Mutating a minibinder against a bacterial MEKHLA domain

The target is a bacterial MEKHLA domain-containing protein.

Target sequence: MDNWKESRVQAELIFASYAKLLGKPLLELTSTDDLLEKMYFADFAILSHGTQDDPIFNFANQFALDKFELTWLDMRNLPSRYSAEAPSREERKALLDRVTQYGFIDDYQGVRISSTGKRFLIKQAVVWNLVDEEGVYRGQAAAFSQCEDL

Starting minibinder sequence: SEEERELRREMREDFKRFRETLEELNELAASSSDEEFHMEVQRILIRMQYEIFDKYDLPGPFI

Co-folded model of the target and the binder:
Amino acid sequence: MDNWKESRVQAELIFASYAKLLGKPLLELTSTDDLLEKMYFADFAILSHGTQDDPIFNFANQFALDKFELTWLDMRNLPSRYSAEAPSREERKALLDRVTQYGFIDDYQGVRISSTGKRFLIKQAVVWNLVDEEGVYRGQAAAFSQCEDL
Amino acid sequence: SEEERELRREMREDFKRFRETLEELNELAASSSDEEFHMEVQRILIRMQYEIFDKYDLPGPFI
């Protein structure tokens, strides 16, 4: 049985944290829209991970699953670092300074790796911190639409 | 090799210290409504975690 209740809680956290930190909604909603459904079928990737030692993804929408060539079941069991190439130390330091100062980065660029080994460059990605209503740090989320196959 | 095993042990110890700090700071954050304090907790935890990623040349999840 899929745990849609956990996915809905995570989607709400992702959406609320984005709005708080970036000052605008992650996507537009009407009064009849269901948030989880809108995020899952958005025409851009939405991902998040938790605070485990070796973080594992705990949300990925259909766009992201397609791009990484994974099912959700596979993705939730894979450490997230296997899907990325490390930046230089200088580049990471600059990114870290920004995300700790502002809570987000809105022009991130980096190389990702699909489950079949395909490398692709994401551009203009947004990375933001997830903090719940009690102030507990829950991890980070990312969103991107611009990809370039490598 | 013995060097690889020692490196993994050091990494596990570093992440254990991060996990302990994360649990303590998140408990303090949950007992406070101060948004500046919540932001400071985030800063500390994120810096600690990424210092480990840098030390061991690991890619972070998104950074």
């Amino acid at each position: 049985m899929d745990n849609w209740k956990e996915s809905r809680v995570q989607a709400e956290l992702i959406f609320a944290s984005y709005a708080k930190l970036l000052g605008k909604p992650l996507l537009e909603l009407t009064s009849t829209d269901d948030l989880l459904e809108k995020m899952y079928f958005a025409d851009f990737a939405i991902l998040s991970h938790g605070t485990q030692d070796d973080p594992i993804f705990n949300f990925a929408n259909q766009f992201a699953l397609d791009k990484f060539e994974l099912t959700w079941l596979d993705m939730r069991n894979l450490p997230s670092r296997y899907s990325a190439e490390a930046p230089s130390r200088e580049e990471r330091k600059a990114l870290l300074d920004r995300v700790t100062q502002y809570g987000f980065i809105d022009d991130y660029q980096g190389v990702r790796i699909s489950s079949t080994g395909k490398r692709f460059l994401i551009k203009q990605a947004v990375v933001w911190n997830l903090v719940d209503e009690e102030g507990v740090y829950r991890g980070q989320a990312a969103a991107f639409s611009q990809c370039e196959d490598l | 090799s013995e060097e690889e095993r020692e490196l993994r042990r050091e990494m596990r110890e570093d992440f254990k210290r991060f996990r302990e700090t994360l649990e303590e700071l998140n408990e303090l954050a949950a007992s406070s409504s101060d948004e500046e304090f919540h932001m400071e907790v985030q800063r500390i935890l994120i810096r600690m975690q990424y210092e480990i990623f840098d030390k061991y040349d690991l890619p972070g999840p998104f950074i």

All structures and binding effects described here come from computation, not from measurement.

The first trial, F53M in the binder's second helix, scores far below the starting design, which remains the current lead. The phenylalanine only grazes target P55 and R92, and the methionine variant cannot be placed reliably on the target. Such light contacts do not explain so large a loss.

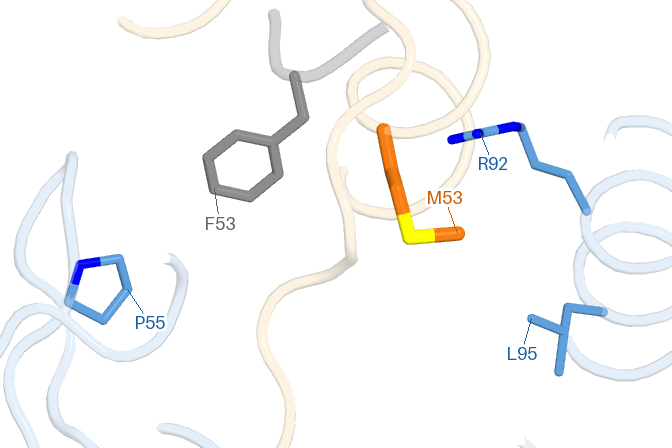
F53M beside target P55, R92 and L95, with the old side chain in gray, the new one in orange and target residues in blue. In every panel, a dashed line is a polar contact in that particular model; the text counts only contacts that most of the models share.

With P59Y, in the binder's C-terminal loop, computed binding goes down. The proline rests against target R81, A84 and A86, while the tyrosine variant has no dependable bound structure. A compact, rigid residue may help shape the loop to this surface.

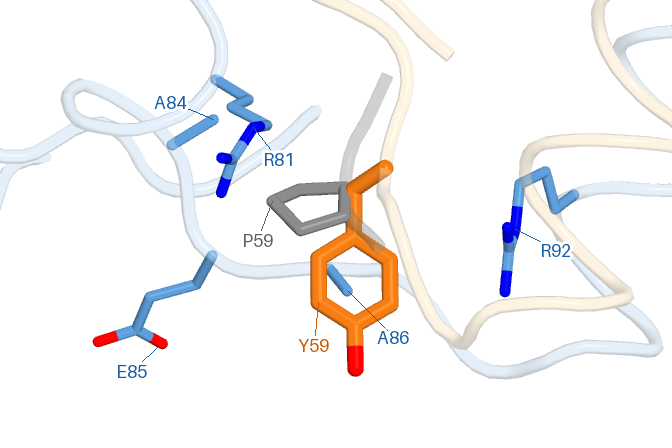
P59Y with target R81, A84, E85, A86 and R92.

Q49H, in the second helix, is predicted to boost binding greatly and becomes the current lead. The glutamine merely brushes target Q52, P55 and Y137. The histidine hydrogen-bonds to the backbone of target Q52 and D53 and lies against P55, while binder L58 gains contact with target R81. A ring probably suits this target loop because it holds polar atoms in fixed positions and offers the proline a flat face.

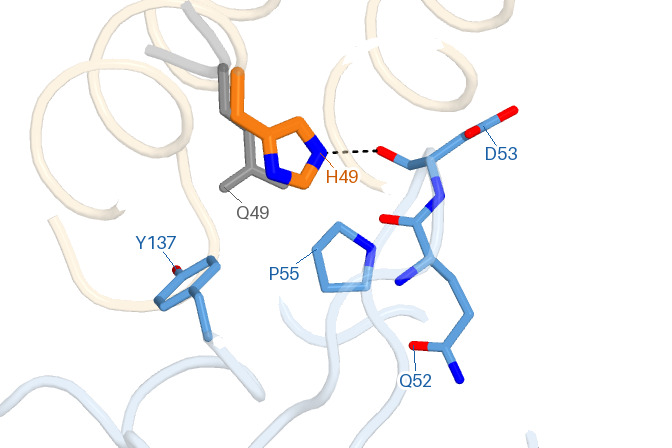
Q49H with target Q52, D53, P55 and Y137.

H38R, earlier in the same helix, is predicted to be harmful. The arginine keeps the histidine's contact with target G135 and adds a hydrogen bond to the backbone of E134, and binder Y50 gains one to target Q140. However, binder Q42 loses its hydrogen bond to target N129, and binder L58 leaves target R81. These losses may outweigh the new bonds.

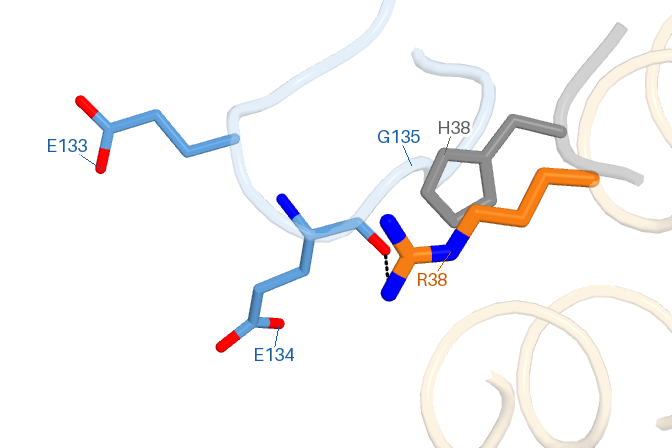
H38R with target E133, E134 and G135.

The double mutation R43E/Y50K, also in the second helix, scores far below the current lead. Binder residue 43 still touches target T100 but no longer hydrogen-bonds to its backbone. The lysine at 50 keeps contact with target L96 and bonds to Q140, but gives up the tyrosine's packing against R92. The bond from binder Q42 to target N129 is among the other losses. Both mutations alter charge, and their effects cannot be separated here.

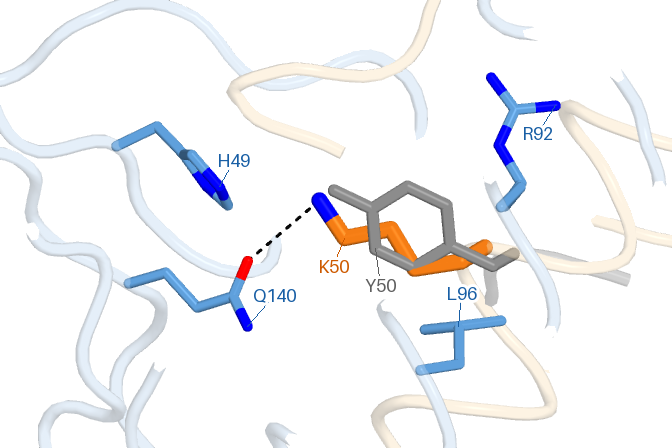
Y50K with target H49, R92, L96 and Q140.

Y50F is predicted to diminish binding. Either ring lies against target R92 and L96, but without the hydroxyl the surrounding contacts shift. Binder R47 and D57 lose their salt bridges to target D97 and R89, respectively, while binder D54 gains one to R89. The cost may lie in this rearrangement.

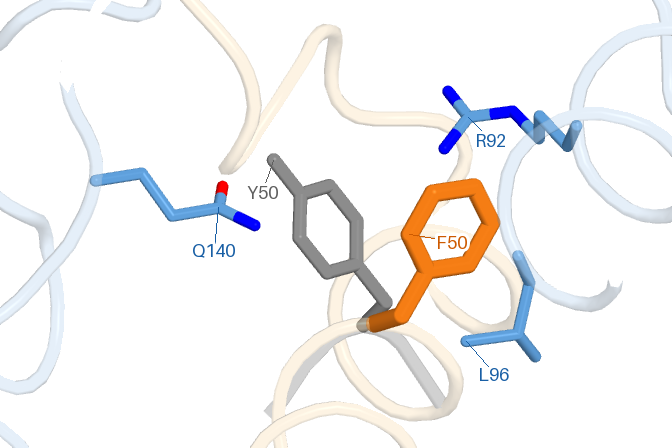
Y50F with target R92, L96 and Q140.

Under Y50S/G60Y, which alters both helix and loop, computed binding goes up, and the pair is carried forward. The small serine retains contact with target L96 but not R92. Binder residue 60 skims target R81, A84 and R92 as glycine, and R92, Y137 and Q140 as tyrosine, while binder L58 and P59 lose some packing. Removing one ring may make room for the other, but the contacts do not clearly explain the gain, and neither mutation can be credited alone.

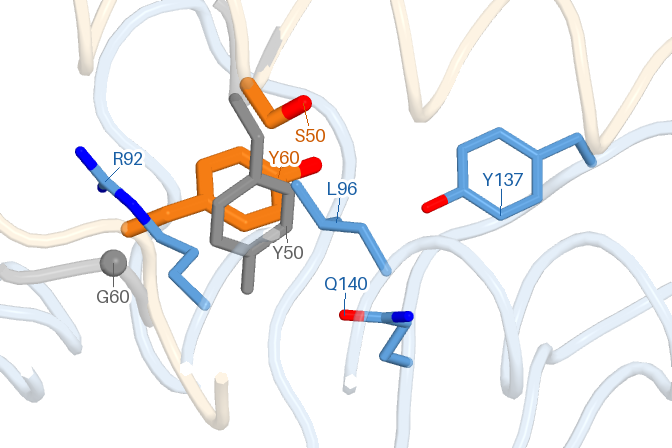
Y50S/G60Y with target R92, L96, Y137 and Q140.

A30Y, in the first helix, scores below the current lead. The alanine hardly reaches target E134 and V136, whereas the tyrosine packs against both. Added contact is therefore no guarantee of a better prediction, and the source of the penalty is not evident.

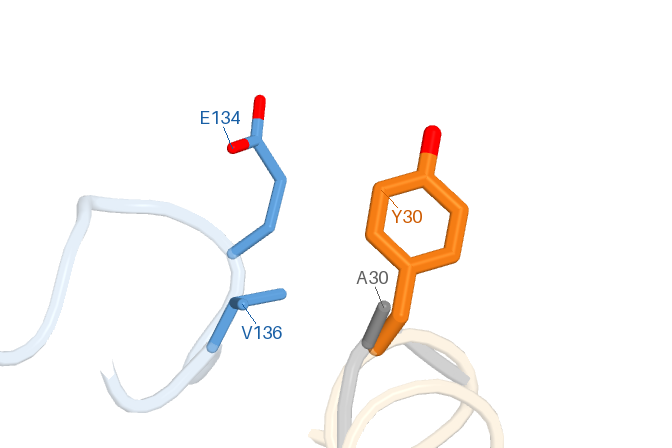
A30Y with target E134 and V136.

F15H/L45A, with one mutation in each helix, is predicted to be very damaging. Binder residue 15 still meets target D53 and residue 45 still meets target Y137. In the loop, binder P59 regains target R81 and A84, while binder P61 loses target P55. Both mutations reduce hydrophobic surface, which could weaken the interface or the packing between the binder's helices, and either could be responsible.

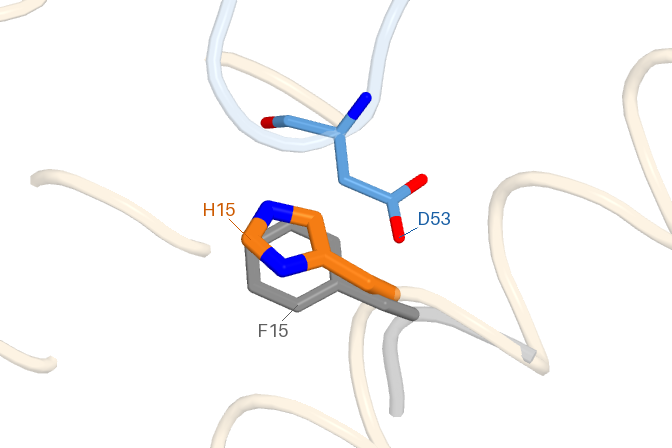
F15H with target D53.

R43F is predicted to be harmless but brings no gain, so the current lead stands. The phenylalanine stays against target T100 without the arginine's hydrogen bonds to the backbone of T100 and Q101. Binder I46 and S50 also lose contact with target T100 and L96, respectively. The arginine's bonds appear dispensable, at least when a large nonpolar group takes its place.

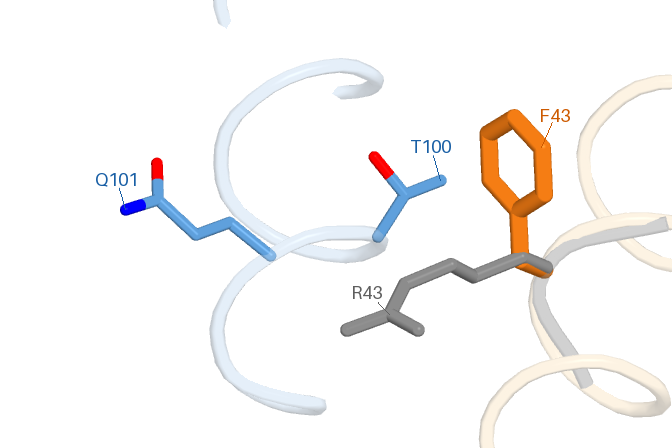
R43F with target T100 and Q101.

With E35I, near the start of the second helix, computed binding goes down sharply. The glutamate has only glancing contact with target K20, and the isoleucine has no lasting partner on the target, so direct contacts explain little. Glutamate may supply long-range attraction or stabilize the beginning of the helix, where negative charge is generally favorable.

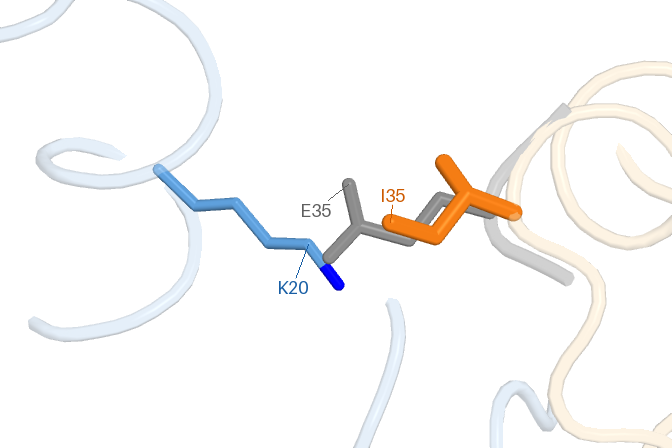
E35I with target K20.

The loop mutation L58E leaves computed binding about level and is not kept. The leucine's backbone hydrogen bond to target R92 gives way to a salt bridge from the glutamate to target R81. In this arginine-rich patch, one polar interaction seems to compensate for the other.

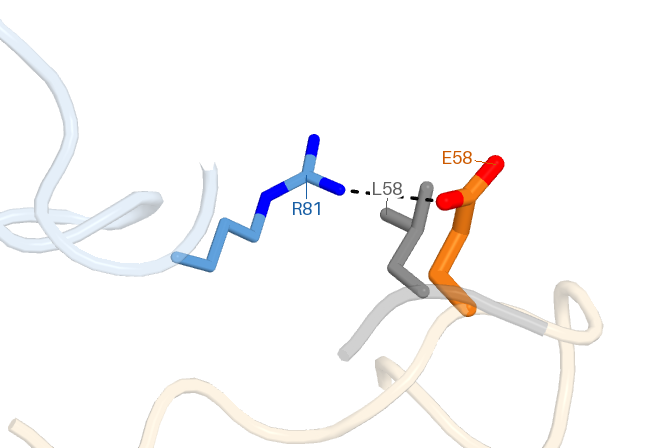
L58E with target R81.

L22E, in the first helix, is predicted to diminish binding severely. The leucine sits against target T51, and the glutamate variant yields no trustworthy arrangement of the complex. A plausible reason is that a charged group is costly where a nonpolar side chain fits closely.

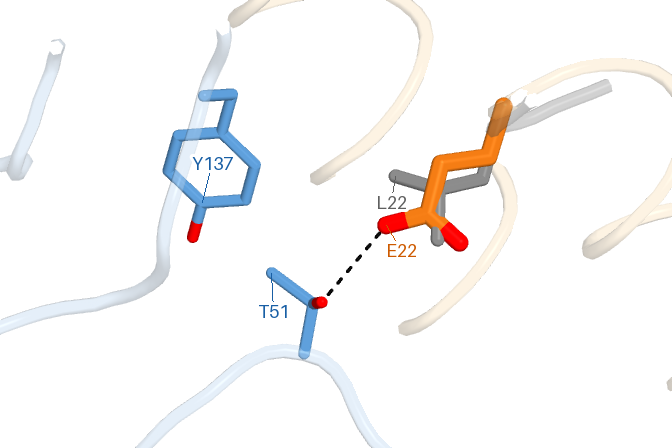
L22E with target T51 and Y137.

E51D, in the second helix, is predicted to be advantageous and joins the current lead. The side chain shortens but keeps its charge, and neither version makes persistent contact with the target. The contacts offer no explanation, so the benefit is presumably indirect.

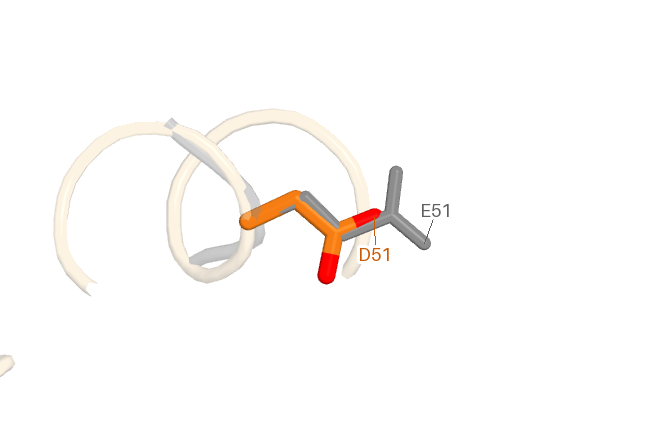
E51D, with no target residue near enough to be drawn.

L22M scores below the current lead. Methionine preserves the contact with target T51, but binder N26 loses its packing against target Y137, and binder M39 parts from target G103. Taken with L22E, this suggests that position 22 depends on leucine's branched shape as well as its nonpolar character.

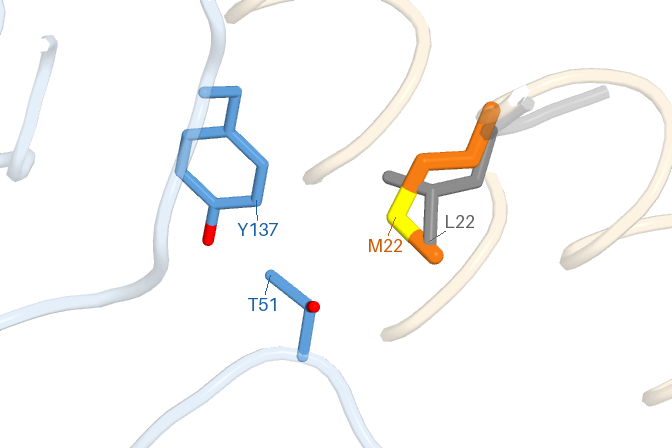
L22M with target T51 and Y137.

F53W/F62L is predicted to be highly harmful. In the current lead, binder F53 packs against target P55 and R81, of which tryptophan retains only P55. Binder F62, in the loop, nestles among target L47, S48, H49, F57, V127, Q140, A141 and A142, mostly strand residues. Leucine adds a backbone hydrogen bond to target R112 but loses S48, F57, V127 and Q140. An underfilled pocket and an oversized residue 53 may each contribute.

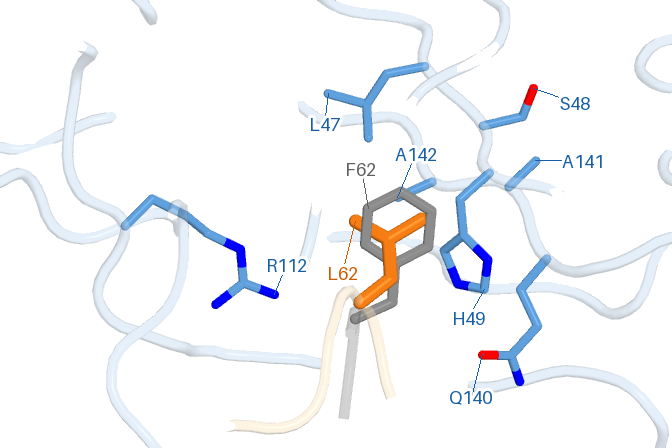
F62L with target L47, S48, H49, R112, Q140, A141 and A142.

F53Y also scores far below the current lead. The tyrosine stays against target R81 and hydrogen-bonds to target D54 and the backbone of D53, but it leaves P55, and binder M39 loses target G103. Together with the methionine and tryptophan variants, this suggests a site suited to the size and shape of a plain phenyl ring, for which new polar bonds are a poor exchange.

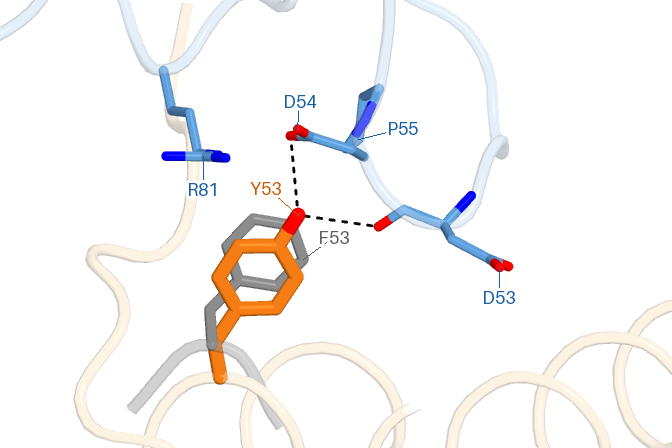
F53Y with target D53, D54, P55 and R81.

Computed binding goes down with F62M. The methionine abandons the phenylalanine's pocket and lies against target L96 instead. Despite some new contacts elsewhere, binder F53 loses target P55 and R81, and binder H49 loses its bond to the backbone of target Q52. As leucine also reaches only part of the pocket, the ring at 62 probably serves as an anchor that helps position the rest of the binder.

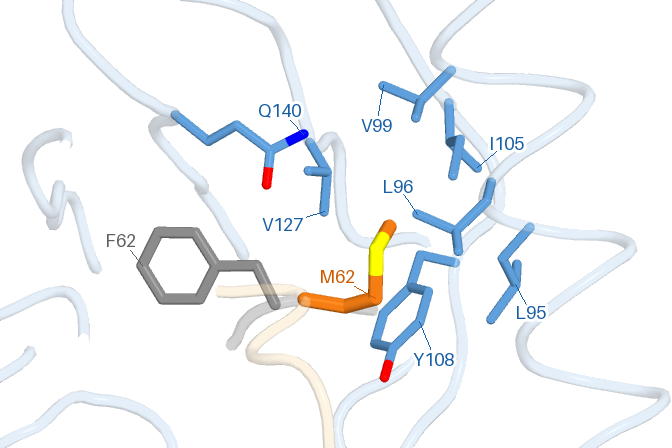
F62M with target L95, L96, V99, I105, Y108, V127 and Q140.

F15L is predicted to be strongly damaging. Leucine touches target D53 as phenylalanine does, and binder F53 and D54 pick up contacts, but binder H49 loses its bond to the backbone of target Q52 and binder M39 loses target G103. Considered alongside the histidine variant, the result suggests that a large nonpolar ring at 15 supports the neighboring interface.

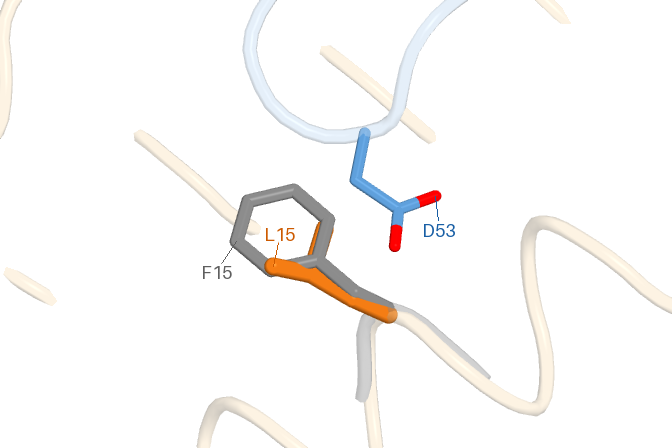
F15L with target D53.

The best design overall carries Q49H/Y50S/E51D/G60Y. It scores far above the starting design, and its interface is predicted with confidence.

Final sequence: SEEERELRREMREDFKRFRETLEELNELAASSSDEEFHMEVQRILIRMHSDIFDKYDLPYPFI

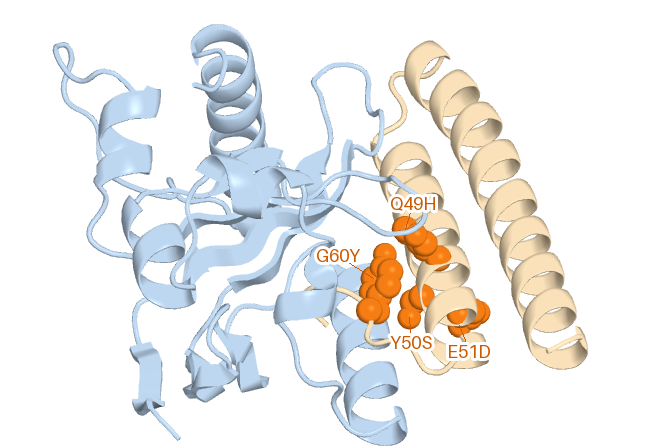
The whole final complex, with the target in pale blue, the binder in pale orange and the side chains of Q49H/Y50S/E51D/G60Y as orange spheres.

Against this target, the predictions favor a binder that fills the pocket on the strands with phenylalanine at position 62 and closely matches the target loop from T51 to P55. That loop is best served by histidine at binder position 49, which bonds to its backbone and gives the largest predicted gain, surrounded by phenylalanines at 15 and 53 and leucine at 22. In the final model, binder N26, Q42, L45 and I46 also gather around target Y137, Q42 bonds to target N129, and salt bridges join binder R47 to target D97 and binder D54 to target R89 and R92.

The predictions further favor serine at binder position 50 paired with tyrosine at 60, histidine at 38, proline at 59 and, for reasons the contacts leave open, glutamate at 35 and aspartate at 51. There is some freedom at 43, which accepts phenylalanine, and at 58, which accepts glutamate. They argue against replacing the phenylalanines at 15, 53 and 62, placing glutamate at 22 or a bulky ring at 30, and adding hydrogen bonds at the expense of existing packing.